# Minibinder mutations against an Actinomadura nuclear transport factor 2 family protein

Target, a nuclear transport factor 2 family protein from Actinomadura: MTADNKSIVQRALAELLQTGSVDALEPLLSDDFLHHRPDSTSKTKAEWLAAVQSALTPLAGMQVEIEHLLADGDHVVMHSRRRLPDGGPETAVIDIWRIDGGLIAECWETIEPAAQAAANLTWWEPVR

Starting binder: SELTPEEARELIRRVAEPDGEEDPELFRPGYEAVRLLLRLAREGDEEAREFLREALRDPPMRRAIRYYALVGMINGFDFERLSELEEEVDNQ

Structure prediction before any mutation:
Amino acid sequence: MTADNKSIVQRALAELLQTGSVDALEPLLSDDFLHHRPDSTSKTKAEWLAAVQSALTPLAGMQVEIEHLLADGDHVVMHSRRRLPDGGPETAVIDIWRIDGGLIAECWETIEPAAQAAANLTWWEPVR
Amino acid sequence: SELTPEEARELIRRVAEPDGEEDPELFRPGYEAVRLLLRLAREGDEEAREFLREALRDPPMRRAIRYYALVGMINGFDFERLSELEEEVDNQ
Repeated sequence: MTADNKSIVQRALAELLQTGSVDALEPLLSDDFLHHRPDSTSKTKAEWLAAVQSALTPLAGMQVEIEHLLADGDHVVMHSRRRLPDGGPETAVIDIWRIDGGLIAECWETIEPAAQAAANLTWWEPVR
Repeated sequence: SELTPEEARELIRRVAEPDGEEDPELFRPGYEAVRLLLRLAREGDEEAREFLREALRDPPMRRAIRYYALVGMINGFDFERLSELEEEVDNQ
């Protein structure tokens, strides 16, 4: 079950990046899919697919490196770093996907640009 | 508090300089500058439109704008307007 859930998420990402189209992504989402945006707003399935499709053109060639892919019950956590092929800073992304009946039913996303991460002092790190 | 179009244009030039991409003080202002100019261009502001087209022809500025598009998945970034402008520049 959890291995199957990770595969669903991996296939969704792989198809999107390989094809540049949401066509293969759409059947992997439940009809009532809801995407929770980093700003606490939400998008329906149709709204989210339209937004993703619009973004794929200016983000052509985006590289995604999965650092951690974890599953617990119906949830999959994907920790990734994303960058453009022409260089520039990375963006760290955490997506939490909820799987229901073999379909992706919900997602919560957090995005932290690398430049902003540097501005946050990590009080946990000792001064050397 | 709200950027003027002149301030936005200067911020984008500043971010595109070699040191600007890594300056955390410029990241948020530069992001808001690009969002503002994309909105103005959508609303018919010719000065904003022409600036963005010129910036997209300049590799350092294009890279900076595209980086903000990568991050803009967060906040309703106008990908459609950016894509249309890129197509115009690339087809000329």

All structures and binding outcomes here are predictions drawn from modelled interfaces, and none is measured.

## Binder helix 4 and its neighbours

Candidate 1 carries R28->E and M73->L, and its predicted affinity is sharply down. In the starting design, which remains the incumbent, R28 on helix 2 only grazes target Q116, while M73 on helix 4 lies against target L59 and forms a backbone hydrogen bond to target R37. The candidate has no reliable bound model, so the effects of reversing one charge and branching the other side chain cannot be separated.

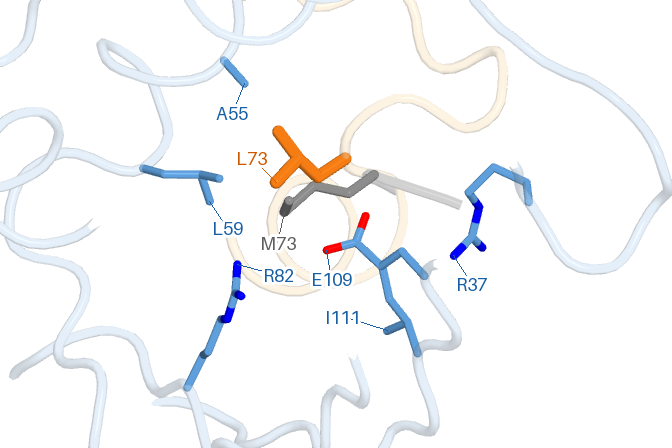
M73->L near target R37, L59 and I111, with the old side chain gray, the new one orange and target residues blue. Throughout, dashed lines are the polar contacts of just the one model drawn; the text goes by what most predictions agree on, which may be fewer bonds.

In candidate 2, A69->N pushes predicted binding far downward. A69, on helix 4, just brushes target L59. The mutant cannot be placed with confidence, but a larger, polar amide may be hard to accommodate beside that leucine.

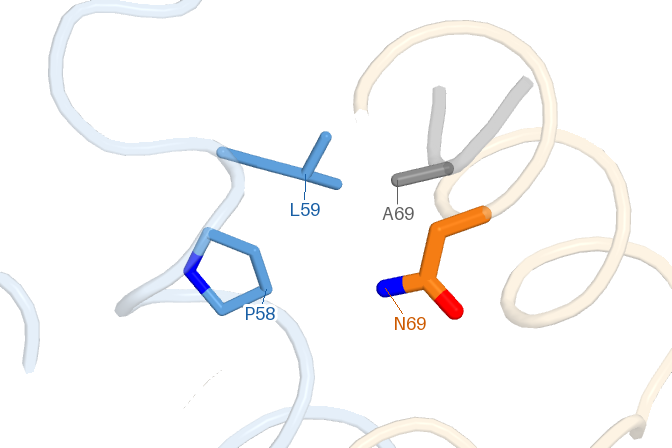
A69->N, overlaid on the earlier design's pose, with target P58 and L59.

Candidate 3 tests R63->T with Y67->W, which hurts predicted binding. On helix 4, R63 skims the target's D86–G88 loop and Y67 rests on target P89. No dependable pose emerges, and either the shortened side chain or the enlarged ring could be responsible.

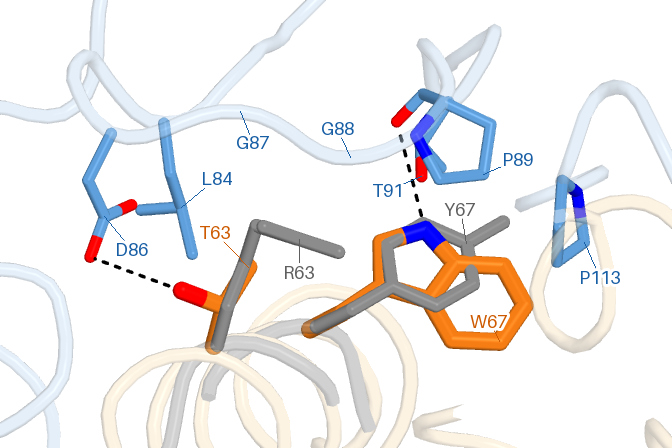
Y67->W and R63->T beside target D86, G87, G88 and P89.

Candidate 4 combines L70->K, F79->K and S83->A; predicted affinity is far lower. In the incumbent, L70 nestles among target L59, M62, R82, R83 and T91. On helix 5, F79 covers target S54, A55 and P58, and S83 meets target T57. The candidate's binding mode is unresolved, though burying charged lysines in place of two hydrophobic residues is a plausible cost.

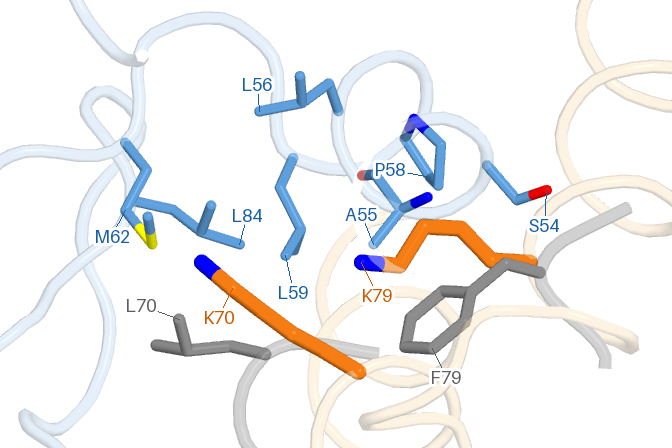
L70->K and F79->K, overlaid on the earlier design's pose, with target S54, A55, P58, L59 and M62.

In candidate 5, P24->A and V71->E move predicted binding downward. P24 on helix 2 touches target A119, and V71 on helix 4 touches target P113. A carboxylate probably suits that proline less well than valine does, but with two mutations and no trustworthy pose, the cause stays open.

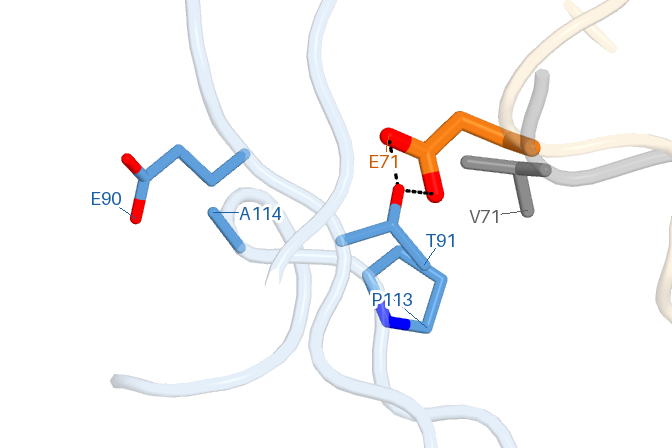
V71->E near target T91, P113 and A114.

## Helix 2 and the loop after helix 4

Candidate 6 pairs F27->M with I74->Y, which neither helps nor hurts predicted binding appreciably. F27 spans target P113, A115 and Q116, whereas methionine keeps only P113. In the loop, I74 contacts target P38 and I111, and tyrosine shifts to target R37. Both replacements retain some nonpolar packing, which may explain the tolerance. Neither is kept.

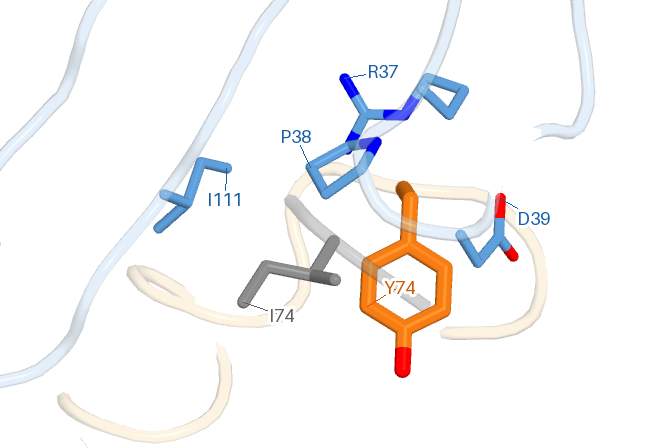
I74->Y among target R37, P38, D39 and I111.

Candidate 7 carries F27->H alone, and predicted affinity falls steeply. No convincing complex replaces the one in which phenylalanine covers target P113, A115 and Q116. Histidine is aromatic but more polar, so this result, together with the tolerated methionine, suggests that hydrophobicity matters more here than a ring.

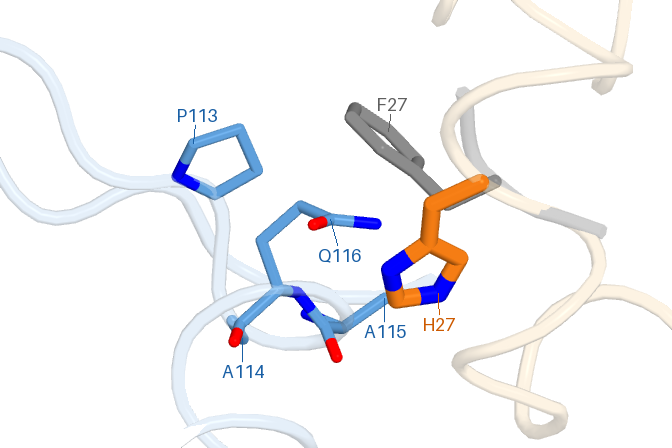
F27->H, overlaid on the earlier design's pose, with target P113, A115 and Q116.

In candidate 8, Y67->A, I74->R and F79->L drive predicted binding far downward. The mutations remove the ring lying on target P89, put a charge where isoleucine meets target P38 and I111, and shrink the side chain over target S54, A55 and P58. The pose is uncertain, and no single mutation can be blamed.

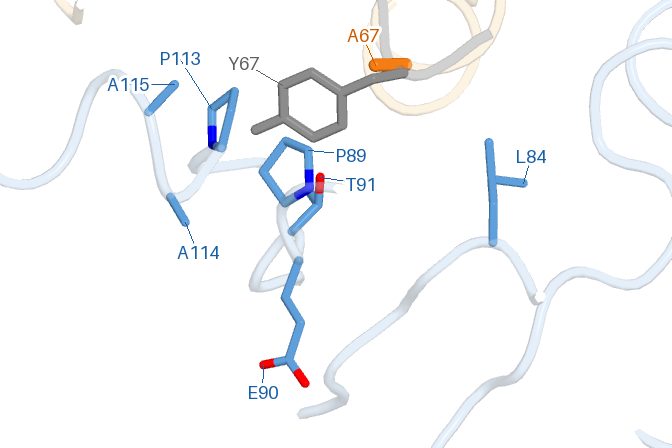
Y67->A near target P89, T91 and P113.

## Helix 5

Candidate 9 tests S83->H, which badly hurts predicted binding. The incumbent's small serine sits against target T57. The mutant has no well-defined pose, possibly because an imidazole ring is too bulky for the gap between helix 5 and the target.

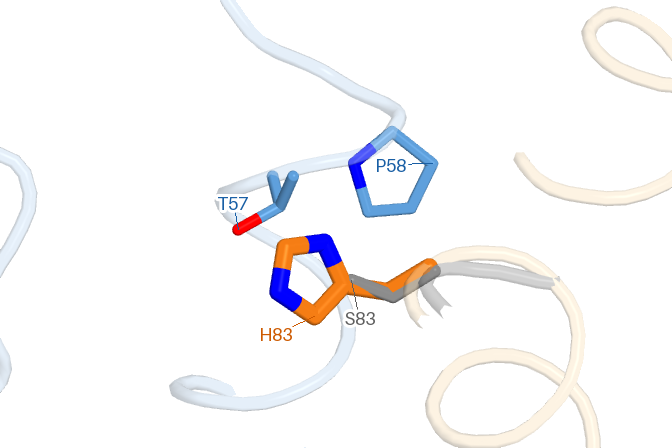
S83->H beside target T57 and P58.

Candidate 10 carries S83->A; predicted affinity is up, and it becomes the incumbent. Alanine keeps the contact with target T57, and binder R66 now reaches target L84. Alanine is small, favors helices and has no hydroxyl to bury, any of which could help. The result also suggests that the lysines caused the loss in candidate 4, which shares this mutation.

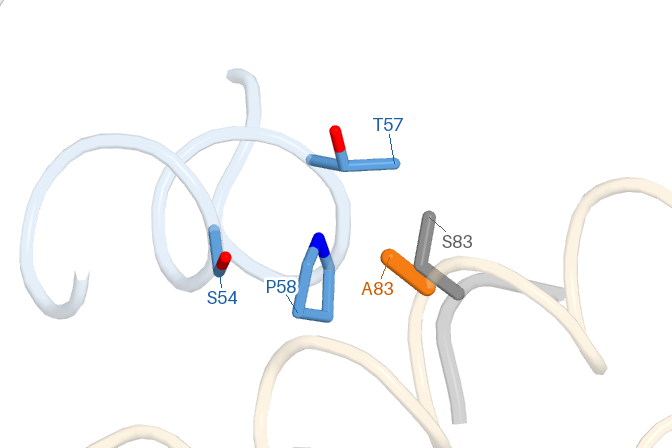
S83->A with target S54, T57 and P58.

In candidate 11, D58->S, F79->L and E86->I push predicted binding upward, and all three carry forward. Binder loop position 58 has no persistent target contact before or after. L79 preserves phenylalanine's contacts with target S54 and A55. Where E86 meets only target P58, I86 covers T57 as well, plausibly a better nonpolar match.

On helix 4, R63 gains contact with target G87, while R66 adds a hydrogen bond to the backbone of target A60 and a salt bridge with target D86. The benefit cannot be assigned to any one mutation.

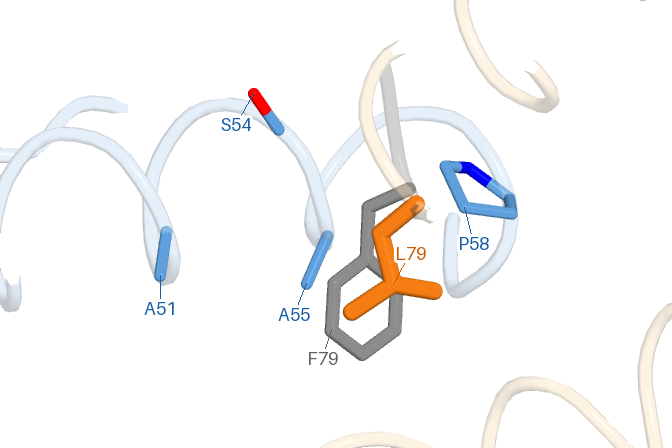
F79->L with target A51, S54, A55 and P58.

## The target-facing sides of helices 4 and 5

Candidate 12 tests R63->K, R66->H and L70->W, which severely hurts predicted binding. The incumbent's R63 lies on target D86 and G87. Its R66 hydrogen-bonds to the backbone of target P58 and A60, touches L84 and pairs with D86. The candidate yields no credible pose. Histidine probably cannot reproduce that network, and tryptophan may overfill L70's site among target L59, M62, R82 and T91.

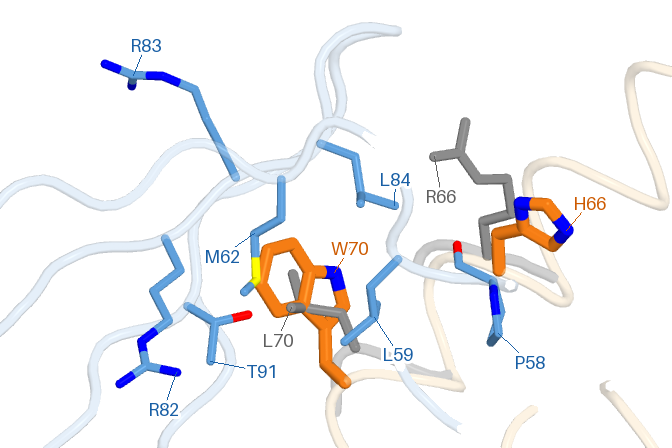
L70->W and R66->H with target P58, L59, M62, R82, L84 and T91.

Candidate 13 combines L79->K, L82->K and E87->D; predicted affinity is sharply down. Binder L79 contacts target S54 and A55, L82 contacts target P58, and E87 only grazes target T57. The mutant's placement is unclear. As in candidate 4, lysines replace hydrophobic contact residues, suggesting that this face of helix 5 tolerates charge poorly at those positions.

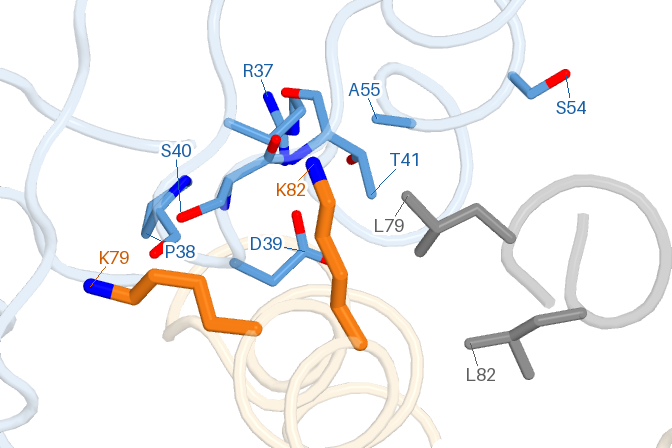
L79->K and L82->K, overlaid on the earlier design's pose, with target R37, P38, S54 and A55.

In candidate 14, R28->M and L79->I leave predicted binding essentially unmoved. M28 loses arginine's marginal contact with target Q116. I79 retains target S54 and A55 and adds P58, so position 79 appears to accept several hydrophobic shapes. The incumbent stands.

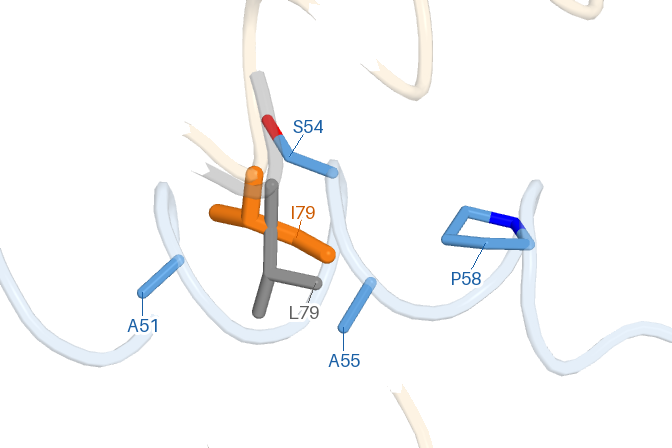
L79->I with target A51, S54, A55 and P58.

## The loops and helices 2 and 4

Candidate 15 tests E22->I, I74->L, N75->D and D90->E, which helps predicted binding, and all four enter the incumbent. Loop residue 22, previously without a steady partner, now touches target A115. L74 gives up isoleucine's packing against target R37, P38 and I111 and merely brushes R37 and D39. Where N75 skims target D39, D75 forms a backbone hydrogen bond to it, at the price of bringing two negative charges close. Binder position 90, on helix 5, makes no lasting contact in either form. These mixed changes do not clearly explain the gain.

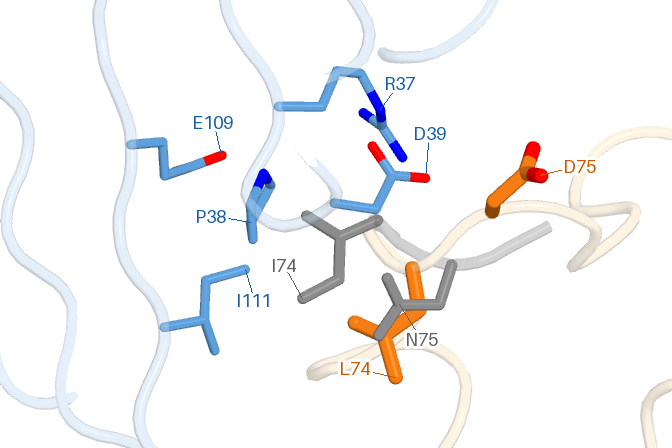
I74->L and N75->D with target R37, P38, D39 and I111.

Candidate 16 carries P24->I, F27->W, R28->Q and R66->Y, and predicted affinity is down. I24 firms up a faint contact with target A115, W27 keeps target P113 and A115 but loses Q116, and Q28 remains marginal. Y66 lies against target P58 and L84 but forfeits arginine's backbone hydrogen bonds and its salt bridge with target D86.

Elsewhere, binder A83 gains target S54, while R63 loses target D86 and V71 loses target T91. The missing polar network at position 66 is a likely cause, although it is not isolated.

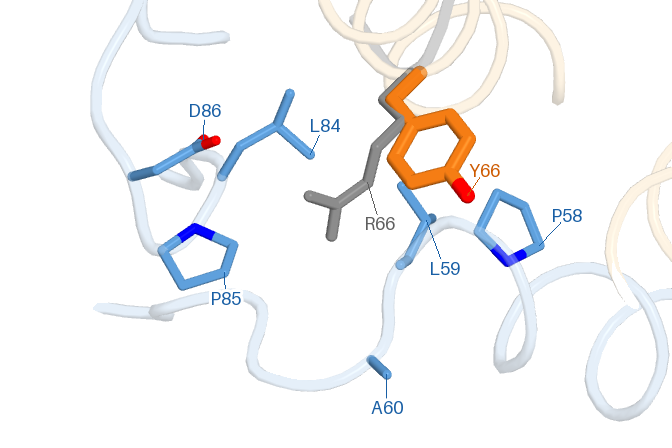
R66->Y with target P58, A60, L84 and D86.

In candidate 17, L70->M and M73->R move predicted binding upward, and both are kept. M70 retains target L59, M62, R82 and L84 and trades T91 for R83, consistent with a flexible hydrophobic chain fitting this site. M73 contacts target P38 and I111 in the incumbent. R73 keeps I111 and adds a backbone hydrogen bond to target R37 and a salt bridge with target E109, which may outweigh the nearby positive charge of target R82.

Binder L74 also gains target T110, while Y67 loses a hydrogen bond to the backbone of target A114. The individual contributions of the two mutations are unknown.

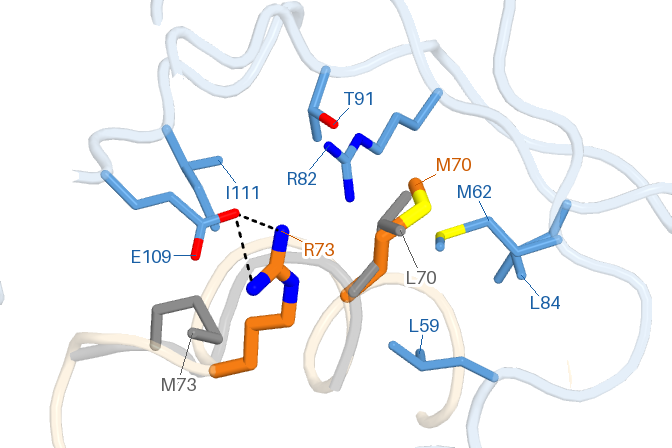
L70->M and M73->R with target L59, M62, R82, L84, E109 and I111.

## What the target wants from a binder

Candidate 17 is the best design overall, with a confidently modelled interface and far better predicted binding than the start. It accumulates E22->I, D58->S, L70->M, M73->R, I74->L, N75->D, F79->L, S83->A, E86->I and D90->E.

Final binder: SELTPEEARELIRRVAEPDGEIDPELFRPGYEAVRLLLRLAREGDEEAREFLREALRSPPMRRAIRYYAMVGRLDGFDLERLAELIEEVENQ

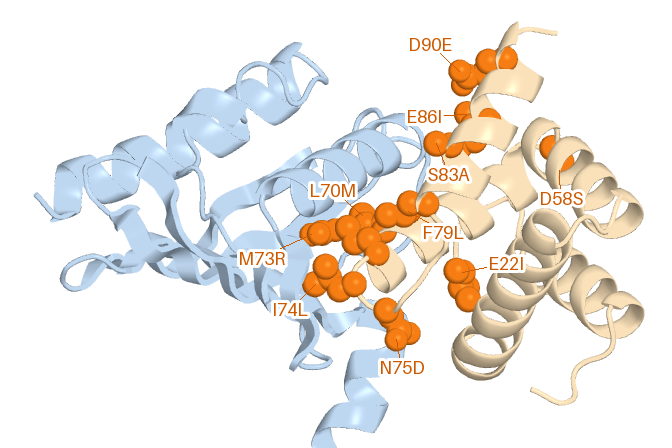
The final complex, with the target pale blue, the binder pale orange and side chains that differ from the start as orange spheres.

The predictions favor a hydrophobic centre on binder helix 4, flanked by arginines. Position 70 suits methionine or leucine against target L59, M62 and L84, while Y67 and V71 cover target P89 and P113. R63 and R66 engage target D86, with R66 also bonding to the backbone of target P58 and A60, and R73 pairs with target E109.

Around this centre, the models favor phenylalanine at binder position 27 over target P113, A115 and Q116, and a hydrophobic residue at 74 near target R37, P38 and I111. Helix 5 meets the target's S54–P58 stretch best with nonpolar side chains at 79, 82 and 86 and a small alanine at 83, supplemented by a hydrogen bond from E87 to target T57.

The clearest things to avoid are histidine at binder positions 27 and 83 and asparagine at 69, each of which sharply lowers predicted binding alone. Evidence from combined mutations also argues, less firmly, against lysine at 70, 79 or 82, glutamate at 71, arginine at 74, tryptophan at 70, and replacing R66 or Y67.